Q: The target is a DUF2383 domain-containing protein, or possibly one domain of it: MEDSEALLRFIHKNAAMGVGTLPQALSLPQSRAMTSALQDQLREYRSIAARSQSYAKEKGLHLKGPGSAALTMSGMMLRAQTALDPSTSKLAEMMIQGSTMGTVEMTRRLHQLSDQSDPELVSLGRQLLQTEEQNIQQMKRFL

The starting design is an 88-residue minibinder: SDEEKEKLKKEIKEIRLDIDIDIWFFKIFLKPYINFVKQVAKTIDSSSNAGELLEMIKELGPPLVDMLEEILDDVEEVAELEEELAKA

Predicted starting complex, target first:
């Protein structure tokens, strides 16, 4: 339960960060193929955020999304790097870097989780991990 | 009351868990910000656009500081709640 709540909060904040960040990435110069890929990723993050909220509601837990400062920082970082290098390849590199950090931490947290944890929560965490790994592979095609 | 103590303990735990995750996010942005500053420093000796590069660094600083300030506000809230718990 206690380790489970920490994991749930991490899953939700990461999915919600994706929901807030991807529209900012979509507003930047990029190929049509990149736009289609980012739209697919946004849909996946929205699905994970919704699923984590539903799980929290069933458990009587309140989830807090990412703060406005974090979302502002992500958007400004994207704009700064695009001003230096407006290529689709650079945008792909940035997306890969973000997803990789999420993959590493999600993997670490899943390994630290008790074997007695709720299978639905483990499934939700694995969904985020799989989404991040798929996003990395998808973005590599644009490097 | 015992009920009040348990409510305070639950609230303290929730905020501490959020602080942990927000620190992780802060680290995620701090490292690339530092790398960006290093990148600019390497090119400023040979660049005619030093003012523009410096302005970009300055624009990224405030939201990074704001992230830290939001974390520190939560730390202060935990400290206040811990005092209330000790008095209950």

Where does it sit?

A: Its two helices lie across a mostly helical site. Helix 1 meets target R9, F10, K13 and the area around target M101, while helix 2 follows the stretch containing target M73, M76 and M77. All structures and outcomes here come from computational prediction, not from binding measurements.

Q: True or false: relative to the starting design, our reference, K13L, E14S and W24S together would favor binding.

A: False; they are predicted to disfavor it, so the reference stays. Binder W24 rests against target F10, N14, M101, G102 and E105, a surface serine cannot cover. Binder K13 and E14 also give up salt bridges to target E5 and R9. Losing the ring plausibly matters, but its share is not isolated.

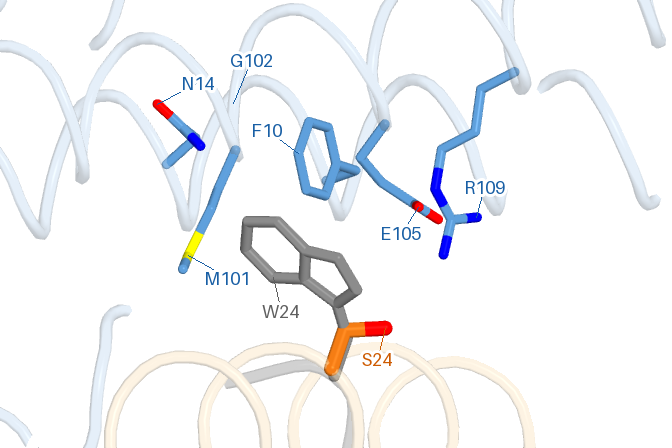
W24S is shown with the old side chain gray, the new one orange, and target residues including F10, M101 and E105 blue. The close-ups each come from a single predicted structure, whose polar contacts are dashed; some don't hold up in repeat predictions, and the text doesn't count them.

Q: Does E59P weaken or strengthen the binder's grip?

A: Neither; the predicted grip is essentially unchanged. Glutamate and proline alike only graze target M76 from helix 2, so there is little contact to lose. A variant that merely ties is not carried forward.

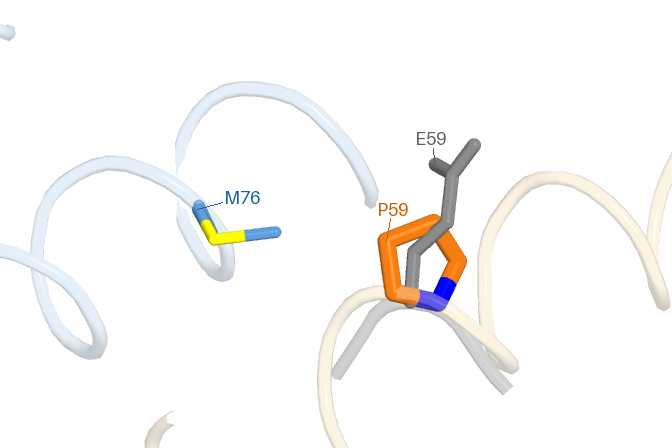
E59P is shown beside target M76.

Q: Could F29R give the binder a tighter hold?

A: No, the modelled hold stays similar. Phenylalanine on helix 1 lies against target M73 and S74. Arginine keeps the first contact and hydrogen-bonds to the serine, which may make up for the missing ring.

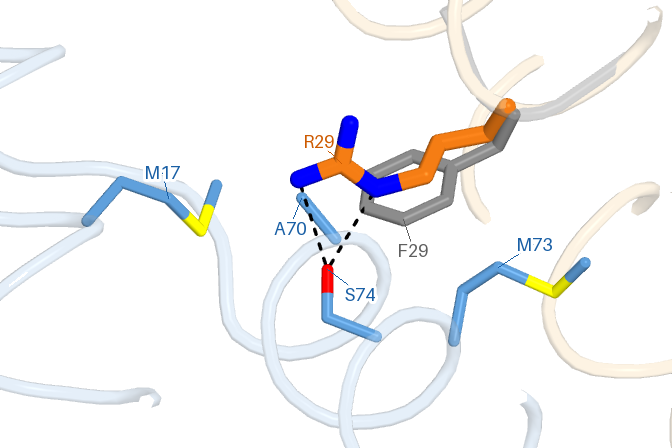
F29R is shown with target M17, A70, M73 and S74.

Q: Does the E70Q variant retain, exceed or fall short of the reference's binding?

A: It is predicted to retain it. Binder E70 on helix 2 only brushes target G67, S68 and A69, and glutamine makes no lasting contact, so this charge seems dispensable.

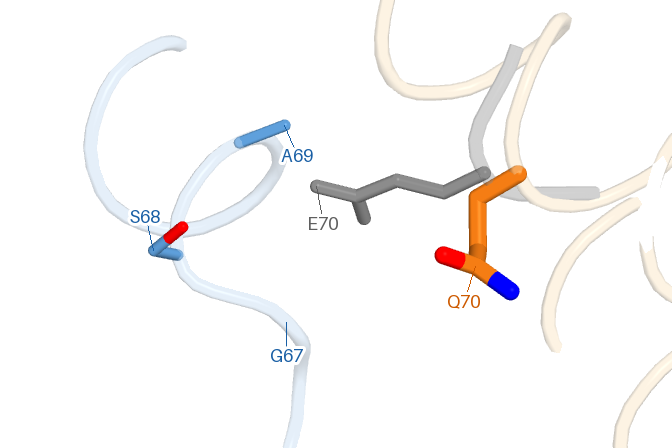
E70Q is shown near target G67, S68 and A69.

Q: Would P63T hurt the grip?

A: No, it is expected to improve it, and this variant becomes the reference. Proline touches target T72, M73 and M76; threonine keeps the first two, while binder D18 settles against target K13. These contacts hardly explain the gain. Replacing proline restores a backbone hydrogen-bond donor, which may steady helix 2.

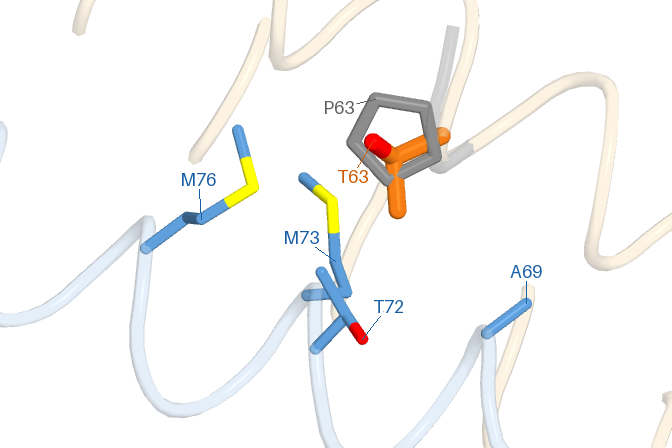
P63T is shown with target A69, T72, M73 and M76.

Q: How does a variant with L17N, L60V and D74E compare with the reference?

A: It probably underperforms, and is dropped. On helix 1, N17 keeps target A6 but loses target E5 and R9. On helix 2, the shorter V60 no longer reaches target M77, and E74 forfeits the salt bridge to target K64 despite keeping the charge. Any of these losses could contribute.

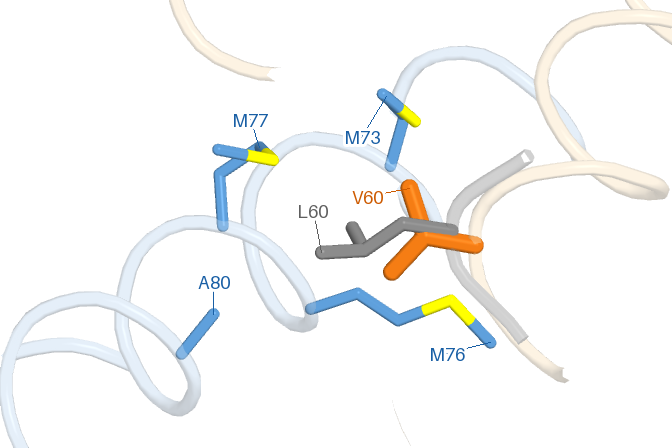
L60V is shown with target M73, M76, M77 and A80.

Q: True or false: combining L17I, I21W and M56F would favor binding.

A: False; predicted binding is unaffected. Binder I17 keeps leucine's partners, W21 trades target R9 for target P66 and a hydrogen bond to target N14, and F56 adds target R79. Binder D18, however, loses its salt bridge to target R9, so gains and losses may cancel.

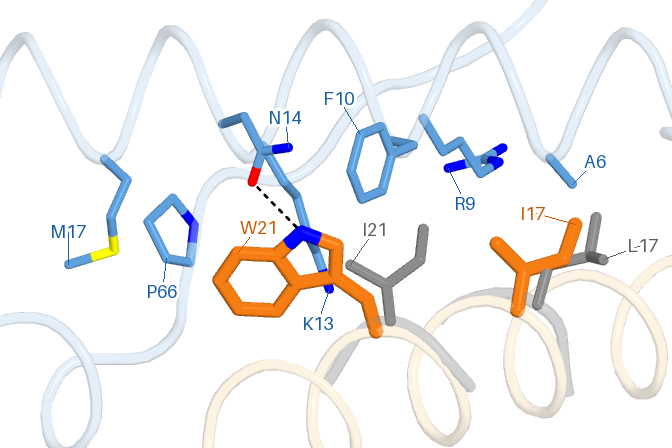
I21W and L17I are shown with target residues including R9, F10, N14 and P66.

Q: Do L17W, L53I and L64N together weaken or strengthen the grip?

A: They weaken the predicted grip and are not kept. Binder W17 adds target E2, but on helix 2, I53 loses target A83 and N64 sets a polar amide against target M73. That methionine probably suits leucine better, though the three effects cannot be separated.

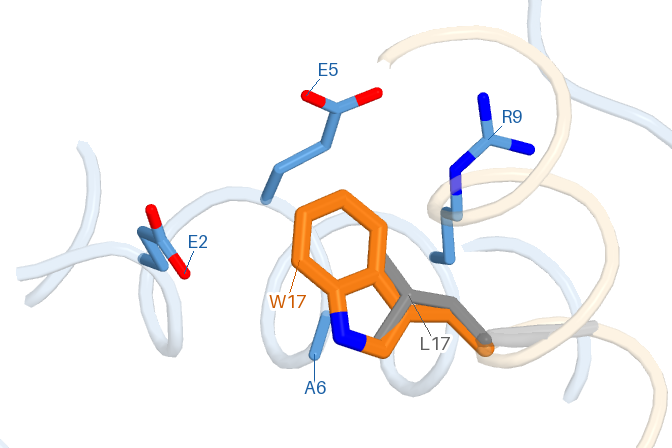
L17W is shown with target E2, E5, A6 and R9.

Q: Could I28N, F29M and M56Y give a tighter hold?

A: Yes, the computed hold is tighter, and all three join P63T in the reference. Binder N28 still touches target M101, and M29 still meets target M73 and S74. On helix 2, Y56 covers target R79 as well as A80 and A83. Phenylalanine reaches the same three in a variant that only ties, so the ring cannot simply take the credit.

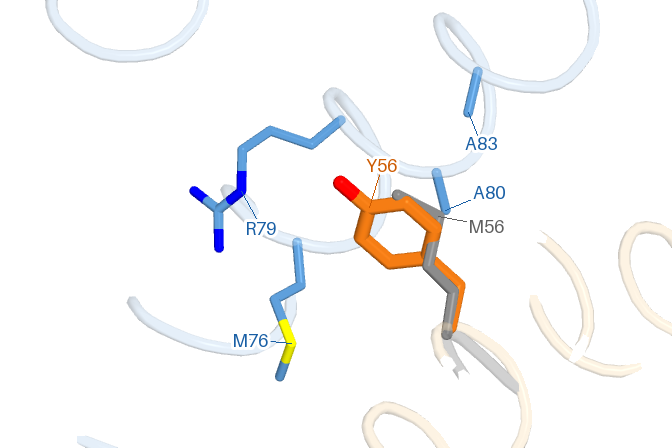
M56Y is shown with target M76, R79, A80 and A83.

Q: Does G61A retain, exceed or fall short of this reference's binding?

A: It retains it in the prediction. Neither residue at this helix 2 position makes a lasting target contact, and alanine's greater liking for helices brings no evident benefit.

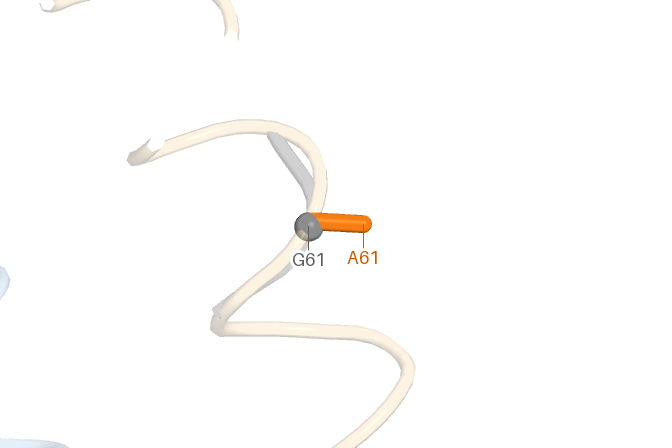
G61A is shown with no target residue close enough to draw.

Q: Would W24Q, F25S and T63F hurt the grip?

A: Yes, predicted binding weakens, so the reference stands. Binder Q24 merely skims target E105, and S25 loses phenylalanine's contacts with target K13, N14 and M17. Binder F63 keeps threonine's partners, which points to the two lost helix 1 rings as the likelier cause.

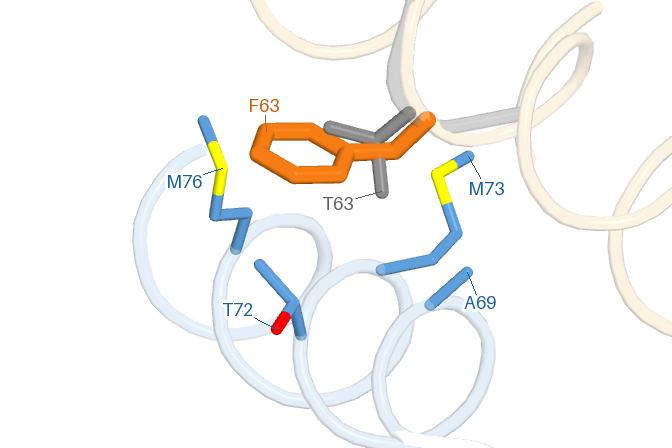
T63F is shown with target A69, T72, M73 and M76.

Q: Evaluate P32G, Y56H and L60M together against the reference.

A: The variant probably matches it. Binder position 32, in helix 1, hardly reaches target M77 either way. The smaller H56 loses target A83, which binder E52 picks up, and M60 adds target A80, so coverage seems largely preserved.

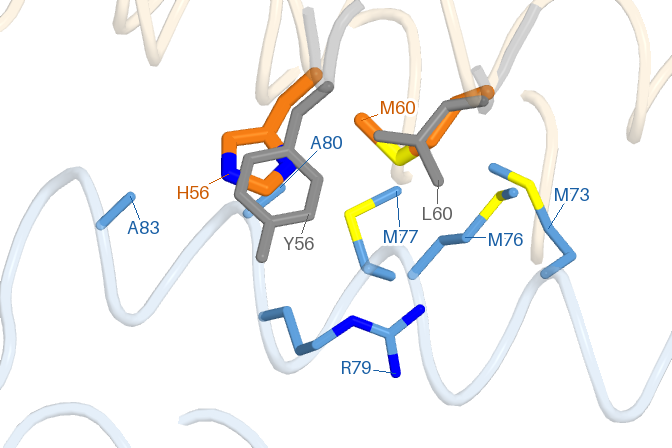
L60M and Y56H are shown with target residues including M77, R79, A80 and A83.

Q: True or false: D18N would favor binding.

A: False; computed binding is unaffected. Binder D18 on helix 1 forms salt bridges with target R9 and K13. Asparagine loses both but hydrogen-bonds to target K13 and stays against target K64, so a neutral polar group apparently suffices.

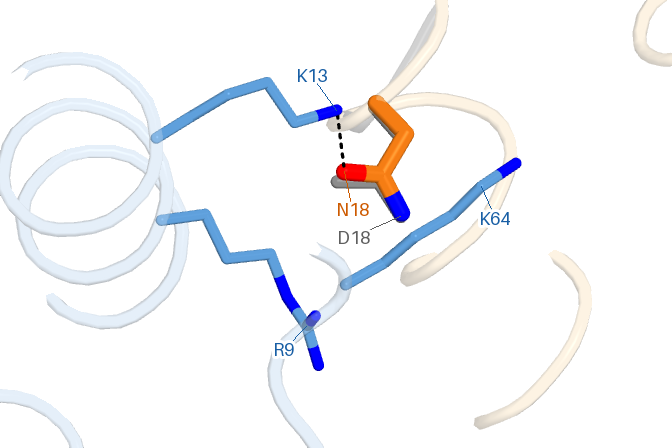
D18N is shown with target R9, K13 and K64.

Q: Do E52R, L60Q and T63E weaken or strengthen the grip?

A: They weaken the modelled grip and are discarded. Binder position 52 stays at the fringe of target A83. Binder Q60 loses target M77, while E63 brings a charge against target T72, M73 and M76. Burying these polar groups among methionines is plausibly costly. Binder N49 also loses a hydrogen bond to the backbone of target A83.

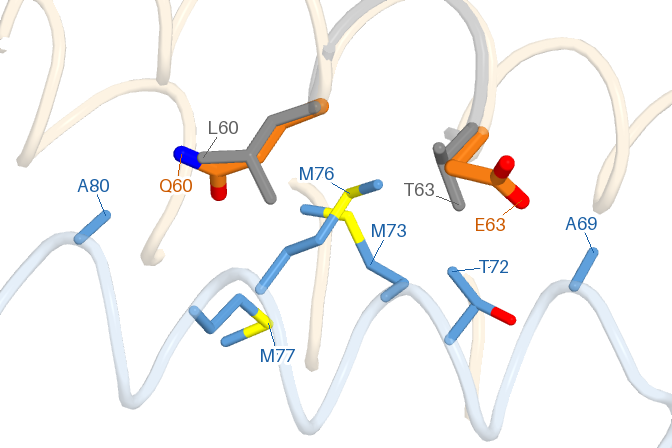
T63E and L60Q are shown with target residues including T72, M73, M76 and M77.

Q: Could L60M alone give a tighter hold?

A: No, the predicted hold stays similar. Methionine keeps leucine's contacts with target M73, M76 and M77 and adds target A80. Either nonpolar side chain seems long enough for this patch.

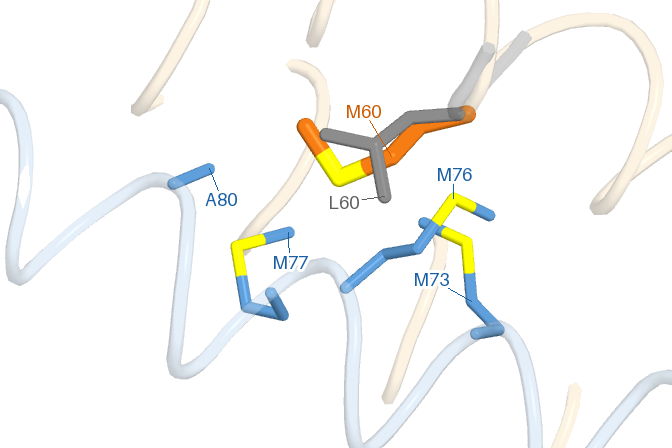
L60M is shown with target M73, M76, M77 and A80.

Q: Does E11K retain, exceed or fall short of the reference's binding?

A: It is expected to retain it. The substitution reverses a charge on helix 1, but neither side chain engages the target consistently, which probably explains the indifference.

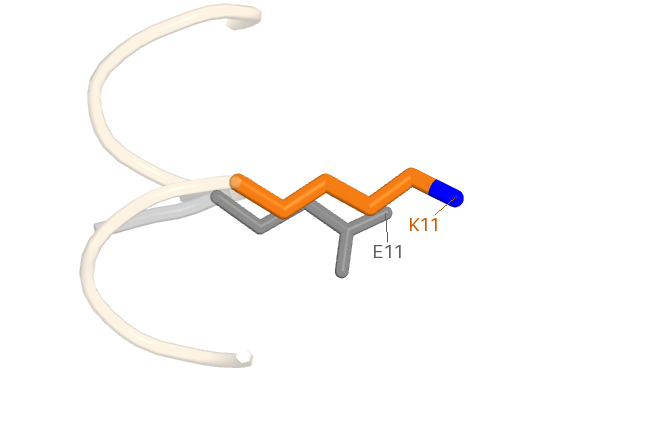
E11K is shown with no target residue near enough to include.

Q: Would E14S, L17Q and E52D hurt the grip?

A: No, predicted binding holds steady. Binder positions 14 and 18 lose their salt bridges to target R9, and D52 loses a marginal contact with target A83. Binder Q17 may compensate: it keeps leucine's contacts with target E5, A6 and R9 and adds hydrogen bonds to target D3 and R9.

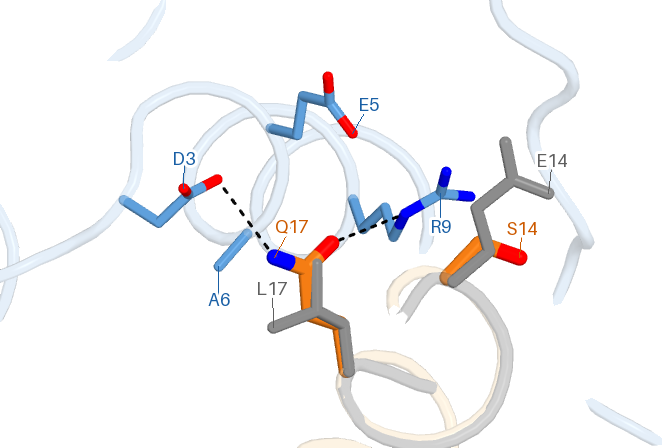
L17Q and E14S are shown with target D3, E5, A6 and R9.

Q: Which design comes out best overall?

A: The one carrying I28N, F29M, M56Y and P63T, which has a confidently modelled interface and is predicted to bind better than the start: SDEEKEKLKKEIKEIRLDIDIDIWFFKNMLKPYINFVKQVAKTIDSSSNAGELLEYIKELGPTLVDMLEEILDDVEEVAELEEELAKA

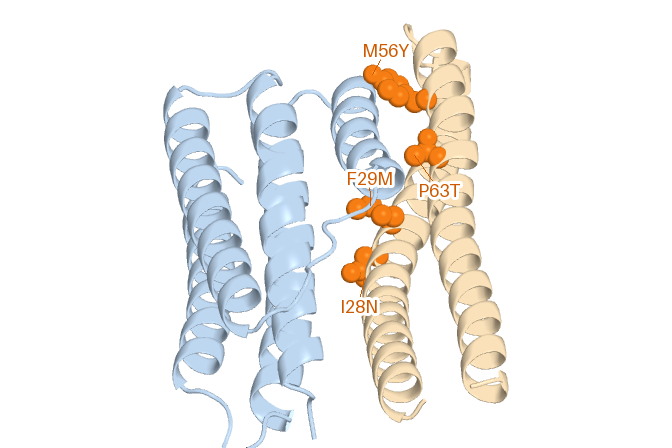
The whole final complex is shown with the target pale blue, the binder pale orange, and the side chains changed by I28N, F29M, M56Y and P63T as orange spheres.

Q: What does this target want from a binder?

A: On helix 1, the predictions favor keeping the aromatic W24 and F25, which spread over target F10, N14, M17 and M101. Binder N28 and M29 are favored together with Y56 on helix 2, though only as a set. Near target R9 and K13, individual salt bridges seem negotiable where hydrogen bonds replace them.

On helix 2, they favor nonpolar cover for the target's methionines, with leucine or methionine at 60 and leucine at 64. Threonine in place of proline at 63 is the only gain traced to a single substitution. Changes at the peripheral binder positions 11, 59, 61 and 70 make little difference.

The predictions argue against stripping the rings from 24 and 25, shortening 60, or facing the methionines with amides or charges at 60, 63 and 64. Each of those warnings is an inference from variants carrying several substitutions.